# Mutating a minibinder against an SRPBCC family protein

How does a small helical protein grip a surface that mixes oil with charge? That was the problem posed by this site on an SRPBCC family protein, where aromatic rings and flexible methionines lay among lysines and arginines. Nonpolar groups gain from being buried, whereas charged ones need water or a polar partner.

The target sequence: MKYTCEITIDLPRDRMVAILDNPENMKHWQRGLESYKQISGQPRQEGAQMELAYQMGKRHLVMVETLIKYNPPHELHTTYDTKGVHNIQKNYFKEVDANTSKWISESEFQFSSFGMKLMGWLMPGAFRKQSQKYLEDFKRFAETGESVAGQ

The starting minibinder, 82 residues long: MAGEVEFWILPVLAQEVANLLKKHKGRAPKKGRRRAKRLLRRARKAAKEDDFEKAMDIIDDLKDEIEKSGLNEQDVDELMNQ

The two are predicted to dock like this:
Amino acid sequence: MKYTCEITIDLPRDRMVAILDNPENMKHWQRGLESYKQISGQPRQEGAQMELAYQMGKRHLVMVETLIKYNPPHELHTTYDTKGVHNIQKNYFKEVDANTSKWISESEFQFSSFGMKLMGWLMPGAFRKQSQKYLEDFKRFAETGESVAGQ
Amino acid sequence: MAGEVEFWILPVLAQEVANLLKKHKGRAPKKGRRRAKRLLRRARKAAKEDDFEKAMDIIDDLKDEIEKSGLNEQDVDELMNQ
Repeated sequence: MKYTCEITIDLPRDRMVAILDNPENMKHWQRGLESYKQISGQPRQEGAQMELAYQMGKRHLVMVETLIKYNPPHELHTTYDTKGVHNIQKNYFKEVDANTSKWISESEFQFSSFGMKLMGWLMPGAFRKQSQKYLEDFKRFAETGESVAGQ
Repeated sequence: MAGEVEFWILPVLAQEVANLLKKHKGRAPKKGRRRAKRLLRRARKAAKEDDFEKAMDIIDDLKDEIEKSGLNEQDVDELMNQ
């Protein structure tokens, strides 16, 4: 399952990427984040791994983030793994002008073909739609300081 | 940079459903298939209304029905095409 989302953020690119690349900010735009922990390699080192833990209502989810490409402010690429689901996340950042940036998010989910068929039947277009909501939560935090923490 | 984590629970649940369906070779009884049909339609409706917590709860009920009735992939595939 592959898709692309983008969002325009009213900040200079370097500032937008610095906010994105700070793990202490994740709780402000990633709903349900409980903790993060470096588990392999060093922060910002390609191949490094971070464990992320989320509570979503009554559900707890733990995933491993692997840093694939670290090239700020131009691009940041990661993978995510949990319970047989693999995600490849390629992020590109463009200057629109001196005070405006664009985040282009390319995403691919890999899991069972029947699972994908079920998801496509249950929720047509849901992957892109939910990815757009995450981009919007980041935009709101980065531009205004509005946090999703405690929601 | 973690991605769309709130949404991630749905692909994980879909993977778990797929794994449970693989355990069963034979067709489930009509009563079990009828219950699964209702669950699938309810989950789809909840998802269409953006009530993802409700959709996830109904998918958990579907997992229980799969175990209880022995539903397989063919059973669920046919129900999605009805």

Every structure and every change in binding here came from computer prediction, and none was measured in the lab. Each mutant was made from the best design so far, and all mutations were in the binder.

1. With E16D and R44K, the predicted association with the target seemed to hold. Position 16, in helix 1, had only grazed target K83, so it had little to lose. In helix 2, lysine preserved the arginine's hydrogen bond to the target W121 backbone and its contacts with target W121 and L122. The starting design stayed in place.

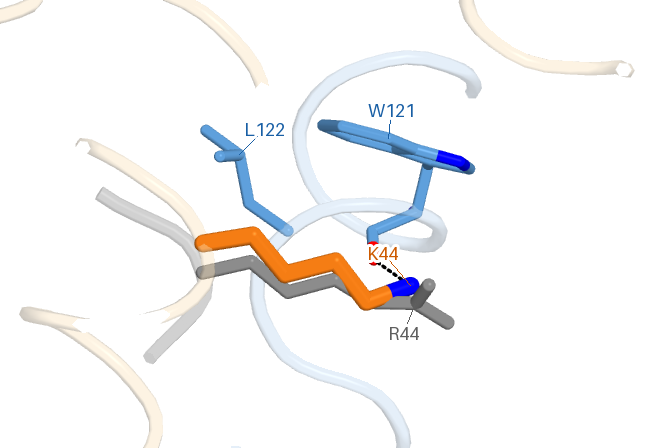
R44K, with the old side chain in gray, the new one in orange, and target W121 and L122 in blue. The close-ups each come from a single predicted structure, whose polar contacts are dashed; only those that persist from model to model count as bonds in the text.

2. Against the starting design, the G3V and Q15N mutant won on predicted affinity. Valine gave the binder's opening loop a nonpolar side chain against target F109 and S131. In helix 1, N15 kept the glutamine's hydrogen bond to the target S112 backbone, added bonds to the target S112 side chain and G84 backbone, and met target F111. Either mutation could have supplied the gain, and both were carried forward.

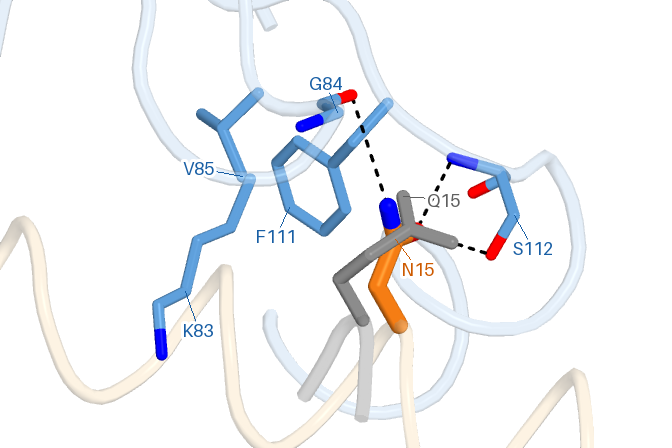
Q15N beside target G84, F111 and S112.

3. The V5L and F52Y mutations seemed to do nothing to predicted binding. In helix 1, leucine kept target Y54, M56 and L61 as neighbors and added Q55, while the tyrosine in helix 3 held target M123 but lost Q130. Small gains and losses may have canceled, and neither mutation was kept.

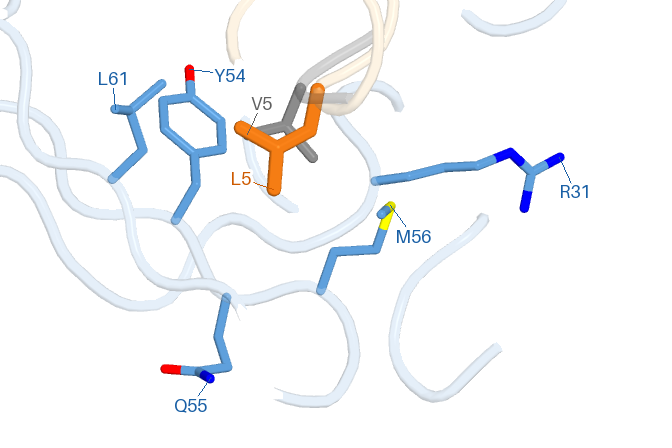
V5L near target Y54, Q55, M56 and L61.

4. After M1I, the binder was predicted to hold on about as tightly as the best design so far. Isoleucine sat against the same target residues, Y54, M63, Y80 and Y134, with the same backbone hydrogen bonds. One nonpolar side chain apparently stood in for another at the tip of the chain, and M1 stayed.

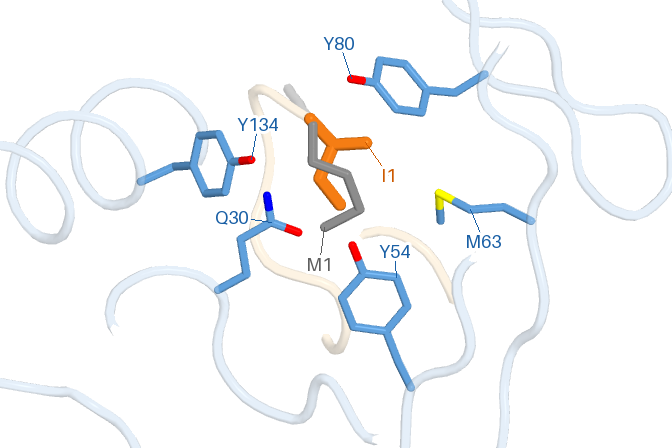
M1I among target Y54, M63, Y80 and Y134.

5. With E4D and R44K, the modelled association seemed unchanged. In the opening loop, E4 had formed a salt bridge with target R31 while lying near the negative target D137. The shorter aspartate rested on target Y134 instead, perhaps shedding attraction and repulsion together. K44 still bonded to the target W121 backbone but left L122. Both mutations were dropped.

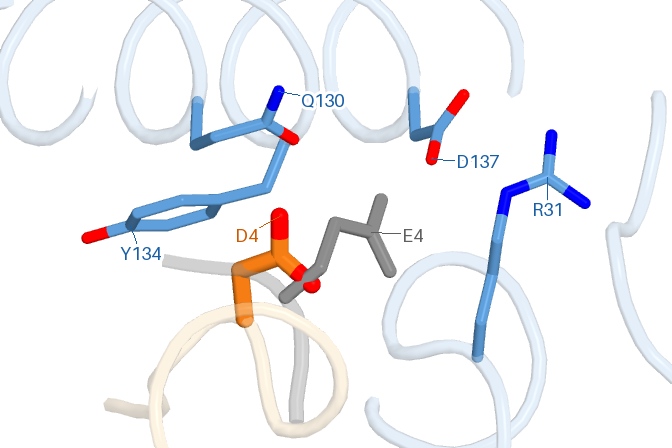
E4D with target R31, Y134 and D137.

6. Against the best design so far, the V12W mutant lost on computed affinity. Valine and tryptophan alike lay against target K83 from helix 1, so the contacts did not explain the drop. The large ring may have been awkward to accommodate. Valine stayed.

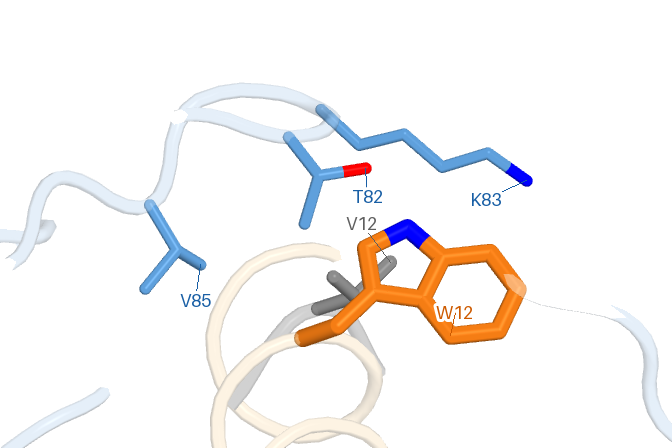
V12W beside target T82, K83 and V85.

7. The A2V mutation seemed to make no difference to predicted binding. Alanine had touched target F109 and made a backbone hydrogen bond to target S131, whereas valine leaned on target Y80. The loop apparently exchanged one arrangement for another of similar worth, and A2 remained.

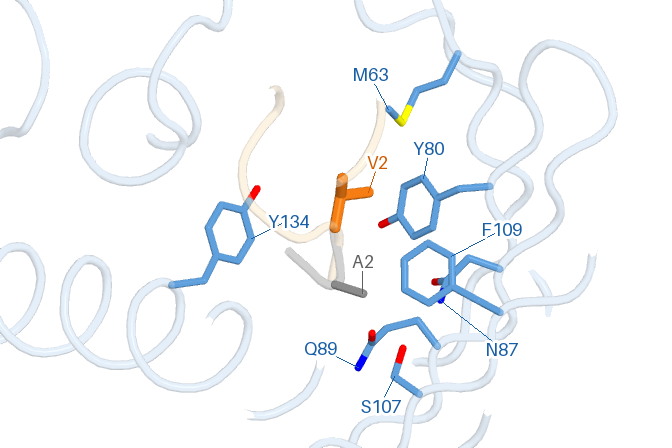
A2V near target Y80 and F109.

8. After M1G and M56F, the binder was predicted to hold on more tightly than the best design so far. Glycine gave up the methionine's close fit against target Y54, M63, Y80 and Y134, but binder V3 reached target Q130, and binder E4 gained target K133 and a hydrogen bond to the Y134 backbone. In helix 3, phenylalanine replaced methionine against target R59. A freer loop might have helped, as might an aromatic ring beside a positive charge. Both mutations went forward.

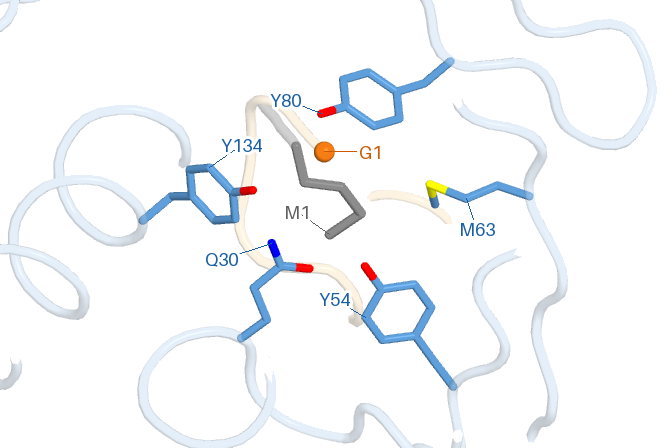
M1G among target Y54, M63, Y80 and Y134.

9. With P11I, the predicted association seemed to improve. Proline had contacted target F111, M119 and F127 from helix 1, and isoleucine kept these while adding target V85 and F109. It probably filled this nonpolar pocket more completely. It also restored the backbone NH that proline lacks, which may have steadied the helix. This mutation came alone, so it earned the credit, and it was kept.

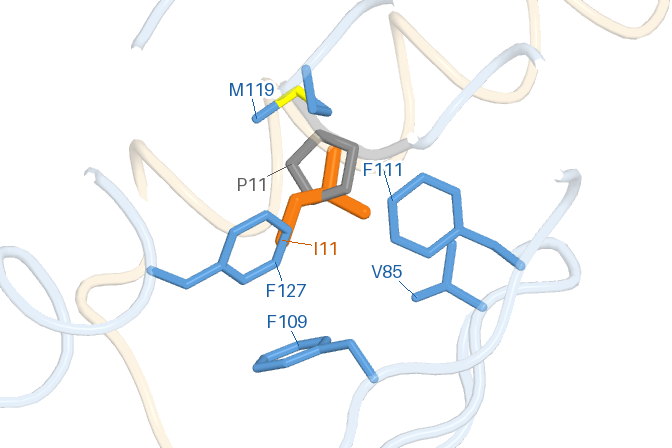
P11I with target V85, F109, F111, M119 and F127.

10. Against the best design so far, the R44E mutant tied on predicted affinity. Glutamate stayed on target W121 but lost the hydrogen bond to its backbone and the contact with target L122. Binder R41 now met that tryptophan too, possibly compensating. The positive charge at 44 looked dispensable, though R44 was retained.

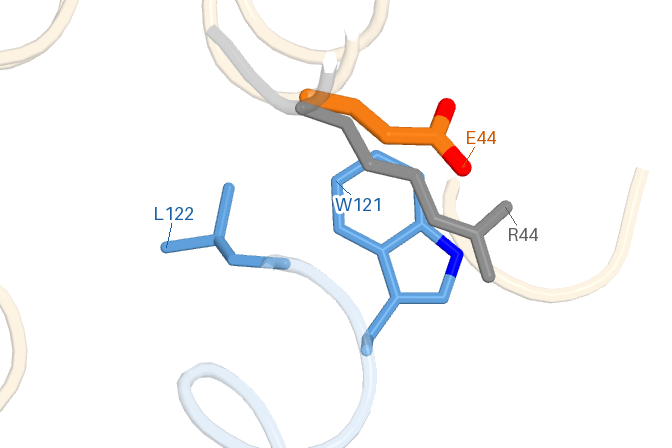
R44E beside target W121 and L122.

11. The E4N and A14M mutations seemed to leave computed binding where it was. Asparagine replaced the like-charge pairing with target D137 by a hydrogen bond, and traded target K133 and Y134 for R31. In helix 1, methionine extended the alanine's contacts with target L118 and M119 to L122. Sensible as that chemistry looked, it brought no net gain, and neither was kept.

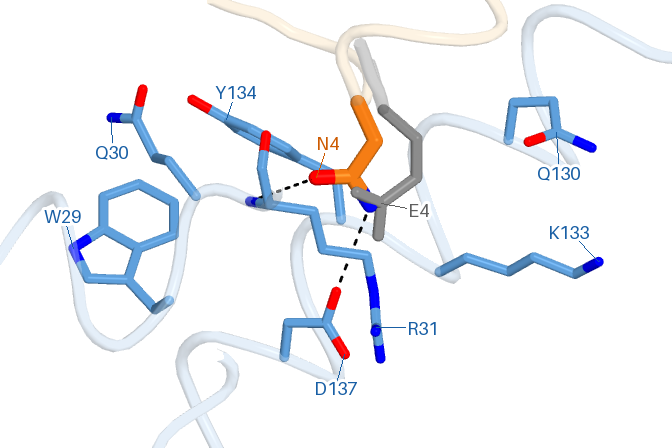
E4N near target R31, K133, Y134 and D137.

12. After G1M, the binder was expected to grip about as tightly as the best design so far. Methionine recovered its contacts with target Y54, M63, Y80 and Y134, to no evident benefit. This hinted that M56F had mattered more in mutant 8, although the arrival of I11 had since changed the background. Glycine stayed.

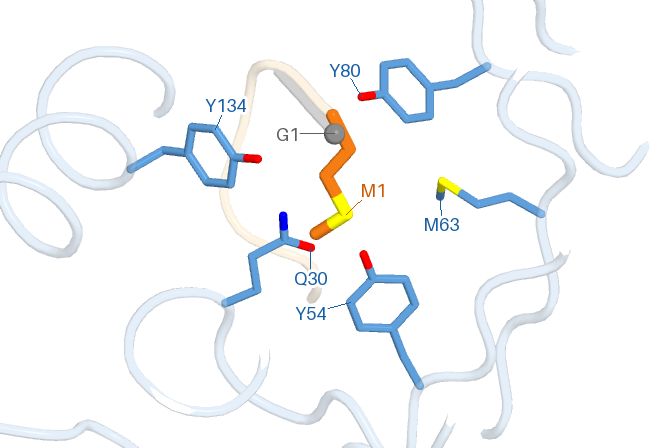
G1M among target Y54, M63, Y80 and Y134.

13. With L21R and M80W, the modelled association seemed to deteriorate. Arginine put a charge where a helix 1 leucine had lain against target F114. In helix 4, tryptophan kept the methionine's target neighbors, F114, K117, L118 and W121, but the backbone hydrogen bond to W121 disappeared, and binder E73 left target F114. Charge, bulk or both may have disturbed this largely nonpolar patch. The pair was discarded.

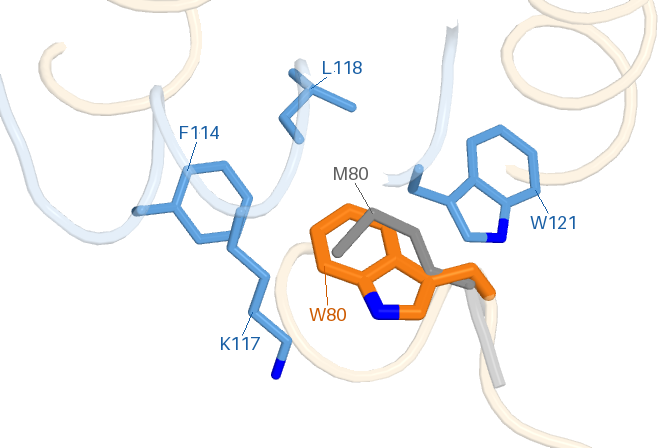
M80W with target F114, K117, L118 and W121.

14. Against the best design so far, the N15D mutant came out level on predicted affinity. Aspartate reproduced the hydrogen bonds to target S112 and the contacts with target V85 and F111. A short hydrogen bond acceptor apparently served here whether charged or neutral. N15 remained.

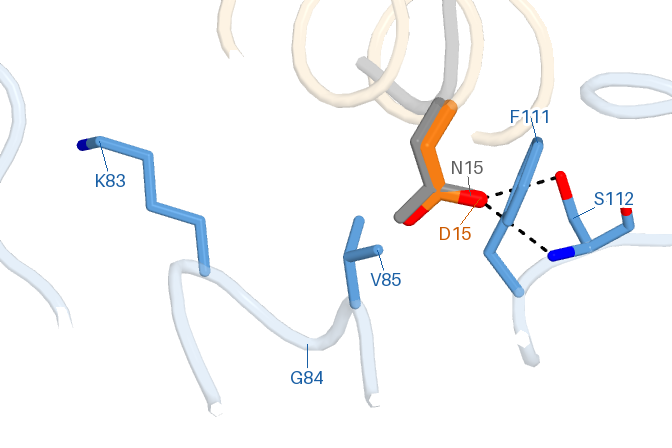
N15D beside target V85, F111 and S112.

15. The D57Y mutation seemed to do nothing to modelled binding. It removed salt bridges from helix 3 to target K58 and R59, leaving a tyrosine that only brushed R59. Those bridges may have been worth little, as is common when water competes for the charges. Aspartate stayed.

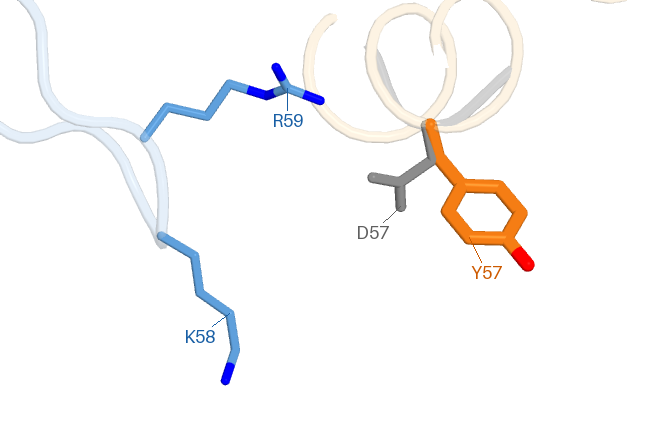
D57Y near target K58 and R59.

16. After V12L, the predicted hold on the target was about as tight as that of the best design so far. Leucine reached target T82 and V85 as well as K83. Set beside mutant 6, this suggested room for a modestly larger side chain but not for tryptophan. The extra reach earned nothing, so V12 stayed.

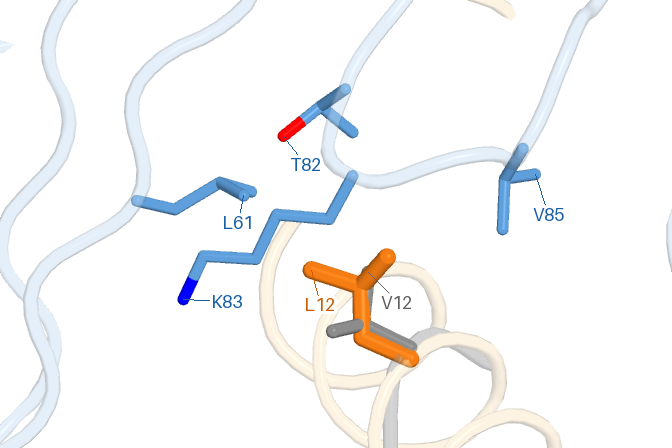
V12L with target T82, K83 and V85.

17. With F7Y and L13Y, both in helix 1, the computed association seemed to hold. Y7 kept the ring's place among target M119, M123, A126, F127 and Q130 and added a hydrogen bond to the F127 backbone. Y13 bonded to target R59, which leucine had only skimmed. The new bonds perhaps just repaid the cost of taking polar groups from water. Neither mutation was adopted.

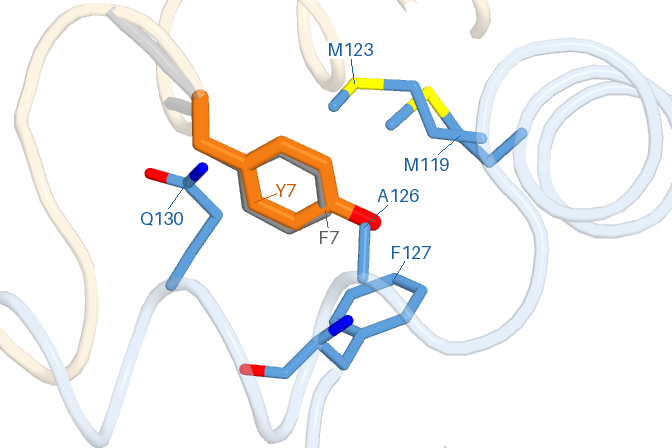
F7Y among target M119, M123, A126, F127 and Q130.

18. Against the best design so far, the L13Q and A14Y mutant lost on predicted affinity. Position 13 remained at the fringe of target R59, while tyrosine at 14 kept target M119 but exchanged L118 for L122. Binder L10 lost target M119, and binder F56 lost its backbone hydrogen bond to target R59. Since flexible methionine had been tolerated at 14, the rigid ring was a plausible culprit, though it was never tested alone. Both were dropped.

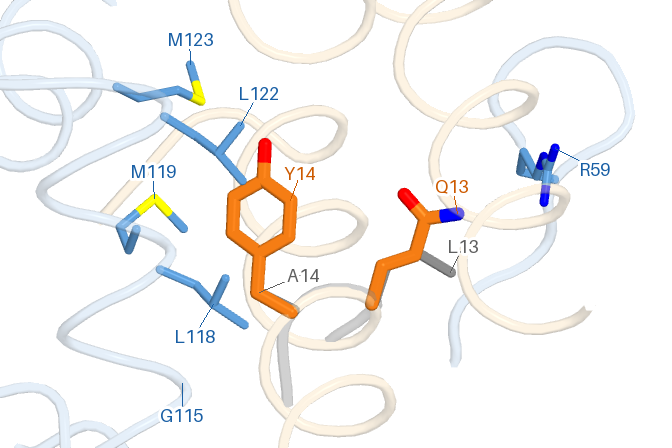
A14Y and L13Q with target R59, L118, M119 and L122.

19. The F56I mutation seemed neither to help nor to hurt predicted binding. Isoleucine lost the backbone hydrogen bond to target R59 but still lay against that residue, and it also reached the target's own M56. An aromatic ring therefore did not appear essential beside this arginine. F56 was retained.

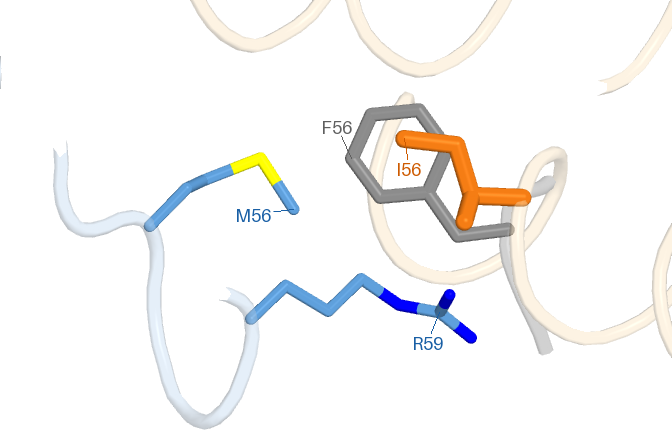
F56I beside target M56 and R59.

The best design overall was mutant 9, which carried M1G, G3V, P11I, Q15N and M56F. It was predicted to bind far better than the starting design, and its interface was modelled with confidence.

Its sequence: GAVEVEFWILIVLANEVANLLKKHKGRAPKKGRRRAKRLLRRARKAAKEDDFEKAFDIIDDLKDEIEKSGLNEQDVDELMNQ

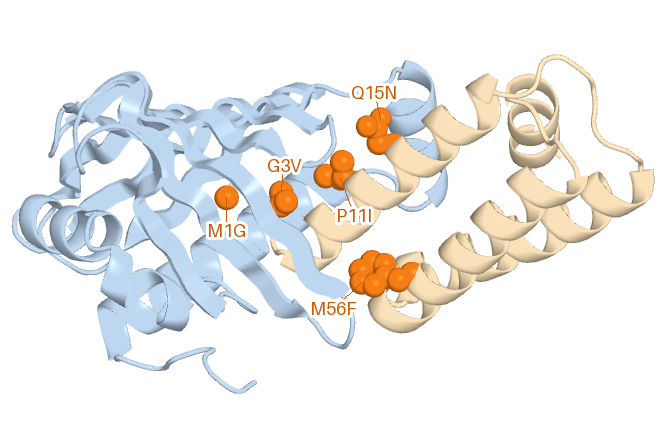
The final complex, with the target in pale blue, the binder in pale orange, and the side chains that differ from the start as orange spheres.

So what did this target want from a binder? The predictions favored a nonpolar face on helix 1, with binder F7, W8 and I11 set against the target's aromatic rings and methionines. The clearest evidence was for isoleucine over proline at 11, while the case for W8 rested on its contacts alone. The predictions also favored valine at binder position 3 together with a short hydrogen bond acceptor at 15, and phenylalanine or isoleucine at 56, although those gains arose in paired mutations. Binder positions 1, 4, 44 and 57 tolerated quite different side chains, and extra contacts or hydrogen bonds often bought nothing.

As for what to avoid, the predictions argued against tryptophan at binder position 12, where valine or leucine served. Less certainly, because the mutations came in pairs, they argued against tyrosine at 14 with glutamine at 13, and against arginine at 21 with tryptophan at 80. Around target F114 and L118, they favored keeping the binder's side chains nonpolar and either small or flexible.